Side-chain replacements in a minibinder against PevD1

The target is the effector protein PevD1, from leotiomyceta.

Target sequence: MQFTLAAAAALFGASALAAPASPGSTGAPPDPNMYENIDIADFNVRKGEDGTIKYVNFKLSGDDADGLLCEAQNPGLPSNVITCGESKYRFALSSGKQYEFALSLYHELGLAVGFYGTGEIFTHCRAGGLGDFICQQQNPTTIVIDSLPDAPAEA

Starting binder sequence: QRRDYSFTEEEFKEIERNIKAQVERFRSAGIDDPSLEERIYRRAMGKFTKEEKEEYKEYLKSKQ

Computed backbone of the complex, before any changes:
Amino acid sequence: MQFTLAAAAALFGASALAAPASPGSTGAPPDPNMYENIDIADFNVRKGEDGTIKYVNFKLSGDDADGLLCEAQNPGLPSNVITCGESKYRFALSSGKQYEFALSLYHELGLAVGFYGTGEIFTHCRAGGLGDFICQQQNPTTIVIDSLPDAPAEA
Amino acid sequence: QRRDYSFTEEEFKEIERNIKAQVERFRSAGIDDPSLEERIYRRAMGKFTKEEKEEYKEYLKSKQ
Repeated sequence: MQFTLAAAAALFGASALAAPASPGSTGAPPDPNMYENIDIADFNVRKGEDGTIKYVNFKLSGDDADGLLCEAQNPGLPSNVITCGESKYRFALSSGKQYEFALSLYHELGLAVGFYGTGEIFTHCRAGGLGDFICQQQNPTTIVIDSLPDAPAEA
Repeated sequence: QRRDYSFTEEEFKEIERNIKAQVERFRSAGIDDPSLEERIYRRAMGKFTKEEKEEYKEYLKSKQ
């Protein structure tokens, strides 16, 4: 657990102040150095002969999920943001710079508050029938999500 | 499908407060380039579904 030491330190440091309200209830942003490791497993895509993405699915594991199914029919590329089941995790599919597919991941901690990050998934594609291809994740993949802003655009 | 949920006015205000708080946190940490507020706004909107994003944009327009 990435936050075990920080949580203990916060409890020791705040013991005289009484229990404060839960984080996020007062609009406070996450500490800039907080982060979450998201493990992606079993990522796969079915795509049509023309490159249209027909289905995407994967399993998401993080601080508040273990093997959570994330999926979408006909998501587009890039896709809109899609919620994983009835959870606070969301994803968006896009093209990668190095690999064909990238995932943006979101963990909502409050309204417009949460962790986000993007990573590329290495896949191998094989024929899936009727001109379709099945692209399957080849390696264990961890994507770090945090609350830091994007880098400034190059001038 | 019809939208089943809209942000309330209180939720719009909370979103607005949370974005401002994030800007101030990073400025206090020494990240204060001219593009900071736009980049934080973009990341906040990027976490919303398409419907949520459009709803918040309409809220912002209605304030002018």

All structures and binding outcomes here are computed predictions, with no experiment behind them.

Round 1 tries K50A, in the binder's third helix, and modelling suggests essentially unchanged binding. The lysine rests against target N80, which alanine only grazes. The long, charged side chain therefore seems to add little, and the starting design stays in place.

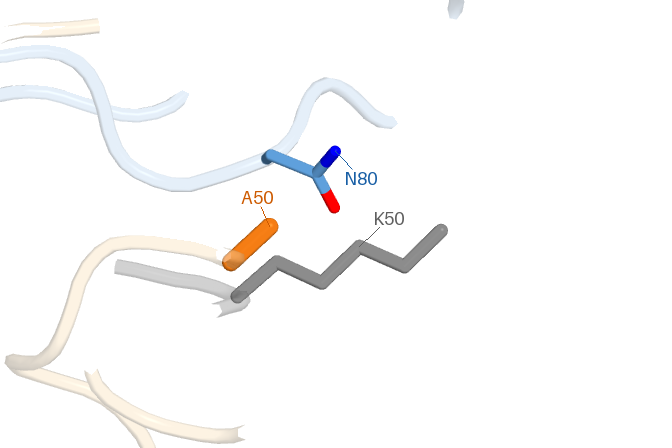
K50A beside target N80, with the old side chain in gray, the new one in orange and the target in blue. Here and below, any dashes link polar atoms that lie close in one sampled model; the text counts only contacts that most of the models share.

In round 2, the G46L variant's predicted affinity decreases. Glycine, in the binder's second helix, lies at the edge of contact with target V81 and Y106. Leucine settles against that tyrosine, and binder I19 gains contact with target A112. The added contacts do not explain the loss, though the site may have little room for a side chain. Glycine stays.

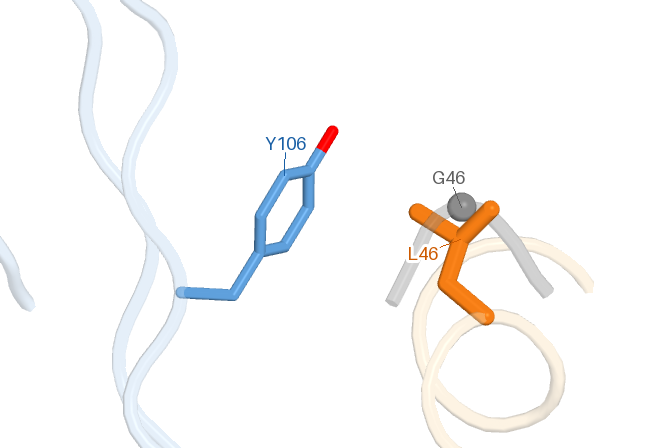
G46L with target Y106.

Round 3 pairs L36V with R39I in the second helix and is predicted to reduce affinity sharply. Beforehand, binder L36 lies against target P149, while binder R39 hydrogen-bonds to the backbone of target D150 and runs along target A151 and P152. Afterwards, the binder cannot be placed reliably. Both new side chains are shorter, and isoleucine's cannot donate a hydrogen bond, so the hold on the target's tail plausibly fails. Either replacement could be responsible, and neither is kept.

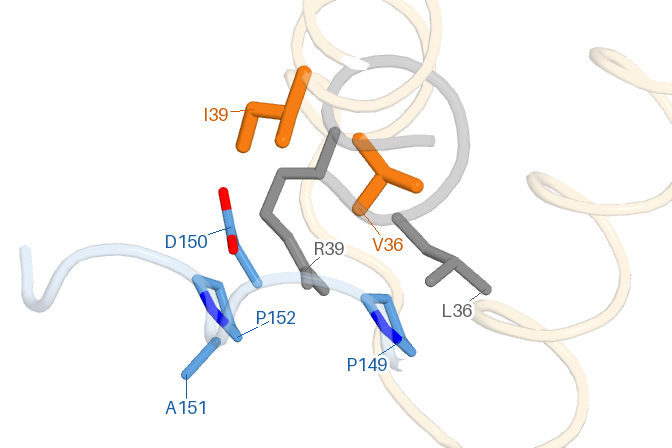
L36V and R39I with target P149, D150, A151 and P152.

When K47M is applied in round 4, binding should strengthen greatly. The lysine, at the end of the second helix, touches target Y106, A112 and Y116. Methionine keeps the backbone hydrogen bond to target R90 and lies against target Y106, E108, V113 and G114. It is flexible like lysine but uncharged, so it probably fits this largely nonpolar patch without the cost of taking a charge out of water. This becomes the best design so far.

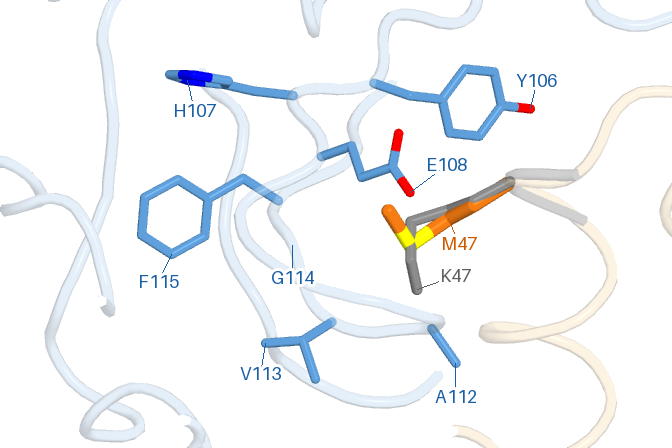
K47M among target Y106, E108, A112, V113 and G114.

Round 5 tries G46L on top of K47M and gives a weaker predicted binder than the best design so far. Here leucine, like glycine, only skims target V81 and Y106, and binder R25 loses contact with target P32. Bulk at this position may disturb how the binder sits while offering little in return. The replacement is dropped.

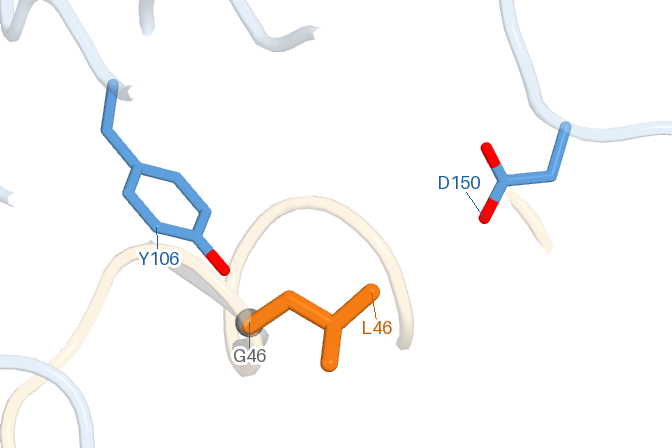
G46L with target Y106 and D150.

In round 6, E11F and Q22E, both in the first helix, are expected to make the binder inferior to the best design so far. Phenylalanine touches target L111, as glutamate does. Binder Q22 meets target P29 and hydrogen-bonds to the backbone of target A112, but its replacement merely brushes target V113. Binder A21 and R25 also lose their contacts with target prolines. Glutamate lacks glutamine's hydrogen-bond donor, which may explain the decline, although E11F could contribute. Both are discarded.

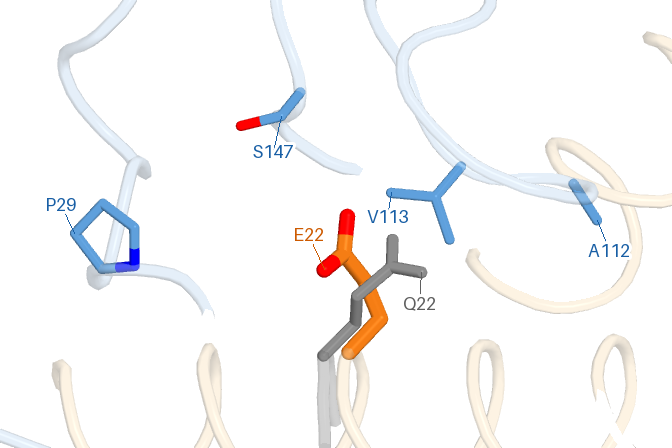
Q22E with target P29, A112, V113 and S147.

Modelling E11F with I40F in round 7 suggests poorer binding. Binder position 11 still meets target L111, and binder F40, in the second helix, reaches target P149 more fully than isoleucine does. However, the binder shifts: its A44 gains contact with target A112, while its Q22 loses the hydrogen bond to that residue. The added bulk may push the helices out of their preferred position, and the pair is set aside.

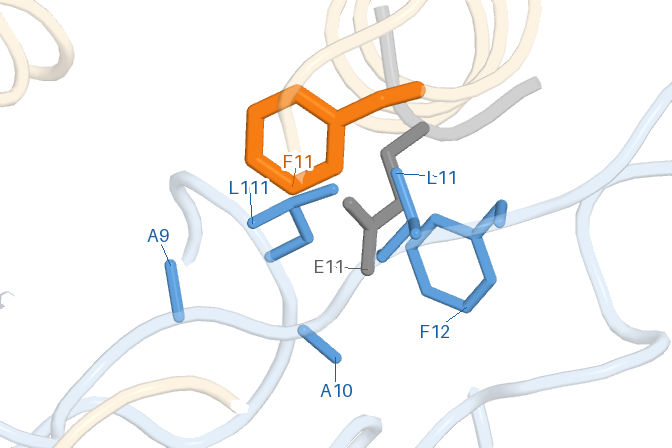
E11F with target A9, A10, L11, F12 and L111, the old binder overlaid on the new pose.

In round 8, the N18S variant's computed affinity falls steeply. The asparagine, in the first helix, hydrogen-bonds to the backbone of target L111 and leans on target V113. Serine keeps the bond but loses the valine contact. Hydrogen bonding alone thus seems insufficient, with asparagine's reach and shape also mattering. Binder N18 stays.

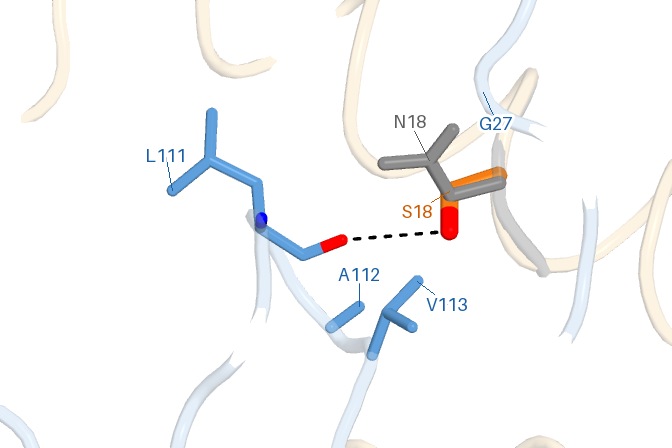
N18S with target G27, L111, A112 and V113.

Round 9 combines E11Y and A29G, toward opposite ends of the first helix, and is predicted to reduce affinity. Tyrosine preserves the contact with target L111, glycine gives up alanine's faint touch on target P32, and the binder moves on the target. Glycine may loosen the helix, or the aromatic ring may fit poorly, but this round cannot separate the two. Neither is carried forward.

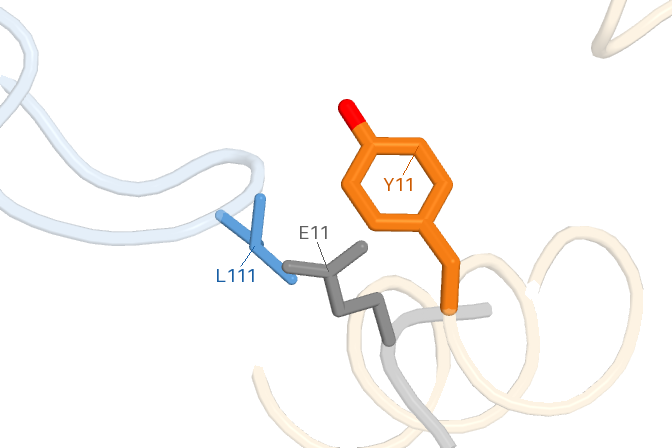
E11Y beside target L111.

With E14D and A21R in round 10, binding should remain about the same. Both sit in the first helix. The shorter aspartate nearly loses target L111, while arginine retains alanine's contact with target P29. Binder R25 gains hydrogen bonds to the backbone of target P29 and P30. The gains and losses may cancel, and the pair is not adopted.

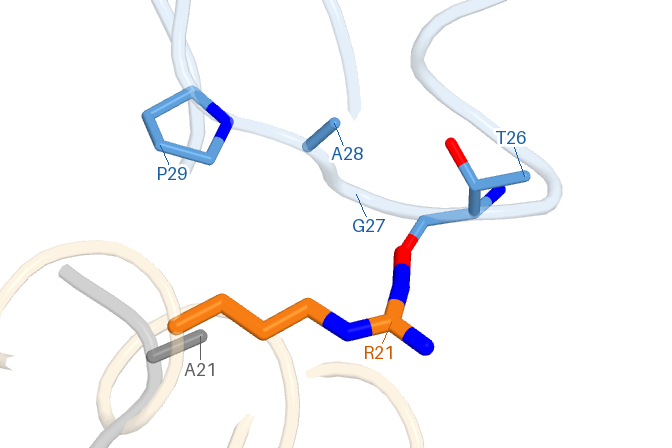
A21R with target T26, G27, A28 and P29.

In round 11, a binder with F26D and S35T is predicted to be comparable to the best design so far. The phenylalanine, in the first helix, touches target P32, S147, L148 and P149, and aspartate keeps only the last. Binder position 35, in the second helix, grazes target P152 either way. New hydrogen bonds from binder R25 to target P30 and S147 may offset the loss of the ring. The best design so far is unchanged.

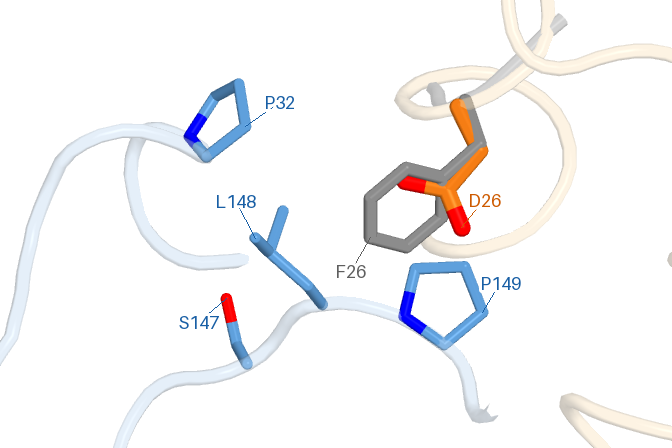
F26D with target P32, S147, L148 and P149.

In round 12, R42K is expected to leave the binder on par with the best design so far. Neither side chain at this second-helix position makes lasting contact with the target, and the charge is conserved. Binder R25 again gains hydrogen bonds to the backbone of target P29 and P30, with no evident benefit. The replacement is not retained.

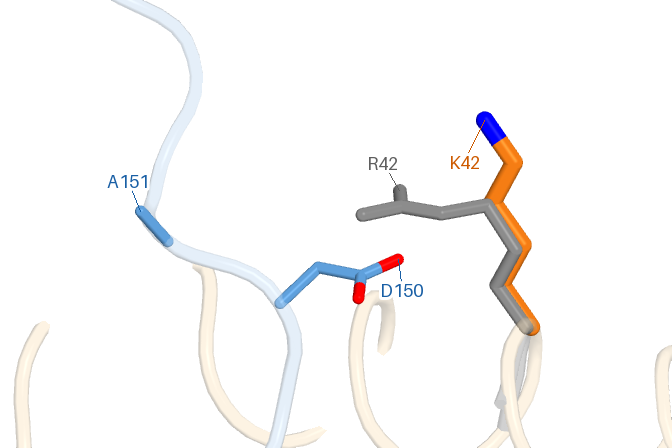
R42K with target D150 and A151.

Modelling R43K with K50D in round 13 suggests better binding. In the second helix, arginine touches target Y116 and S147 and hydrogen-bonds to the backbone of target D146. Lysine keeps the tyrosine contact and forms a salt bridge with target D150. In the third helix, aspartate stays against target N80 and adds a hydrogen bond to it through its own backbone. Binder E51 also bonds to target N80, and binder T49 meets target V81, although binder M47 loses target E108. The gain may come from the charge pair, the closer fit around target N80, or both. Both replacements join K47M in the best design so far.

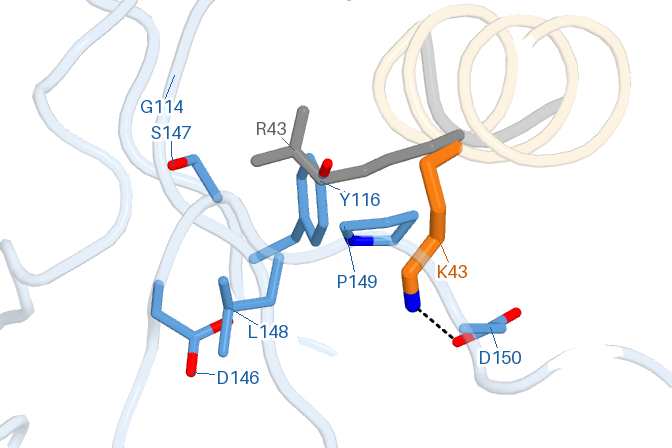
R43K with target Y116, D146, S147, D150 and their neighbours.

In round 14, the T49D variant's predicted affinity drops greatly. The threonine, in the loop between the second and third helices, rests on target V81, whereas aspartate finds no stable partner. Binder D50 and E51 both let go of target N80, and new contacts from binder I19, R25 and R39 do not compensate. Threonine's methyl group probably suits the nonpolar valine far better than a carboxylate does, and threonine stays.

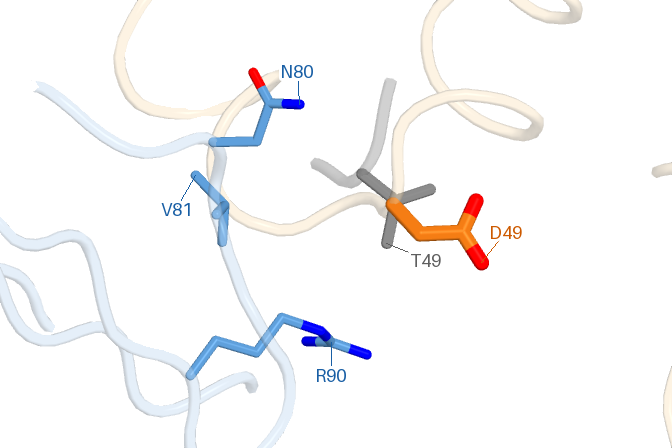
T49D with target N80, V81 and R90.

Round 15 brings A29L with D50N and is predicted to preserve affinity. Leucine makes fuller contact with target P32 than alanine does, while asparagine keeps aspartate's contact and backbone hydrogen bond with target N80. A bond made through the backbone plausibly needs no side-chain charge. With no clear gain, the pair is left out.

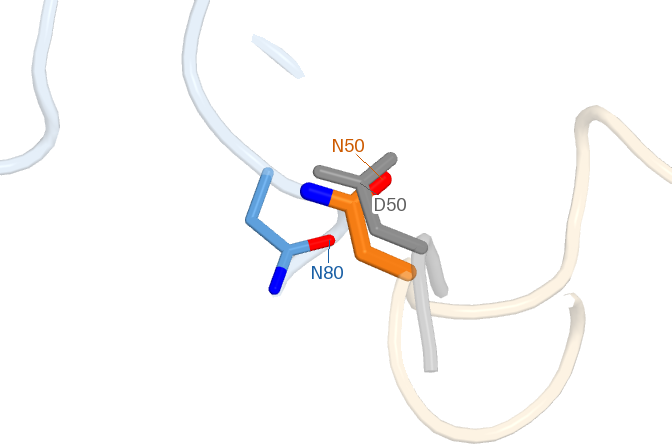
D50N beside target N80.

When F48S is applied in round 16, binding should weaken severely. The phenylalanine, in the loop after the second helix, sits against target A112, while serine only brushes target V81 and R90. The binder shifts, and although its I15 reaches target A112, its T49 and E51 lose target V81 and N80 respectively. The ring probably braces the loop and positions its neighbours, so it is retained.

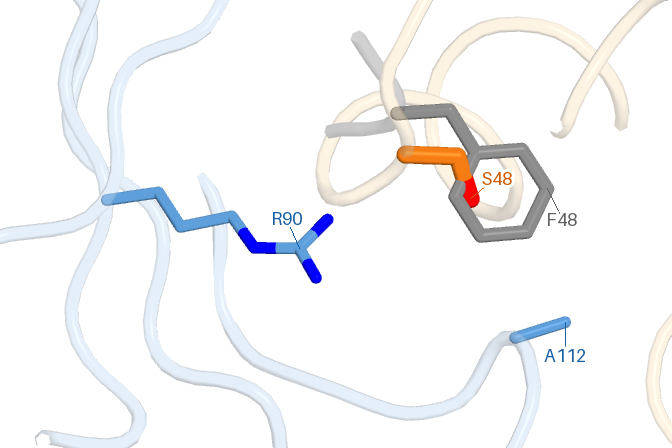
F48S with target R90 and A112.

The best design overall comes from round 13. It carries R43K, K47M and K50D, and is predicted to bind far better than the start, with a confidently modelled interface.

Final binder sequence: QRRDYSFTEEEFKEIERNIKAQVERFRSAGIDDPSLEERIYRKAMGMFTDEEKEEYKEYLKSKQ

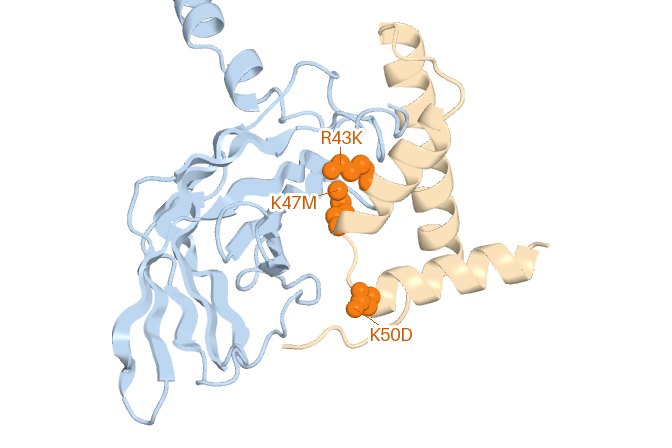
The final complex, with the target in pale blue, the binder in pale orange and the side chains changed by R43K, K47M and K50D as orange spheres.

Against PevD1, the predictions favor a flexible, uncharged side chain at binder position 47, facing target Y106, V113 and G114. Methionine there gives the only gain traced to a single replacement. Around it, they favor glycine at 46, an aromatic ring at 48 and threonine at 49, against target V81. Binder position 50 tolerates several side chains, and aspartate there is favored together with lysine at 43, which pairs with target D150.

The predictions also favor keeping side chains that can hydrogen-bond to the target's backbone. The clearest case is binder N18, at target L111. Binder Q22, at target A112, and binder R39, at target D150, are supported only by paired replacements, as is the nonpolar binder L36 against target P149. The changes to avoid in the binder are leucine at 46, serine at 18 or 48, aspartate at 49, and shortening 36 and 39 together. Aromatic residues at binder position 11 also deserve caution: they appear only in designs predicted to bind less well, though always alongside another replacement.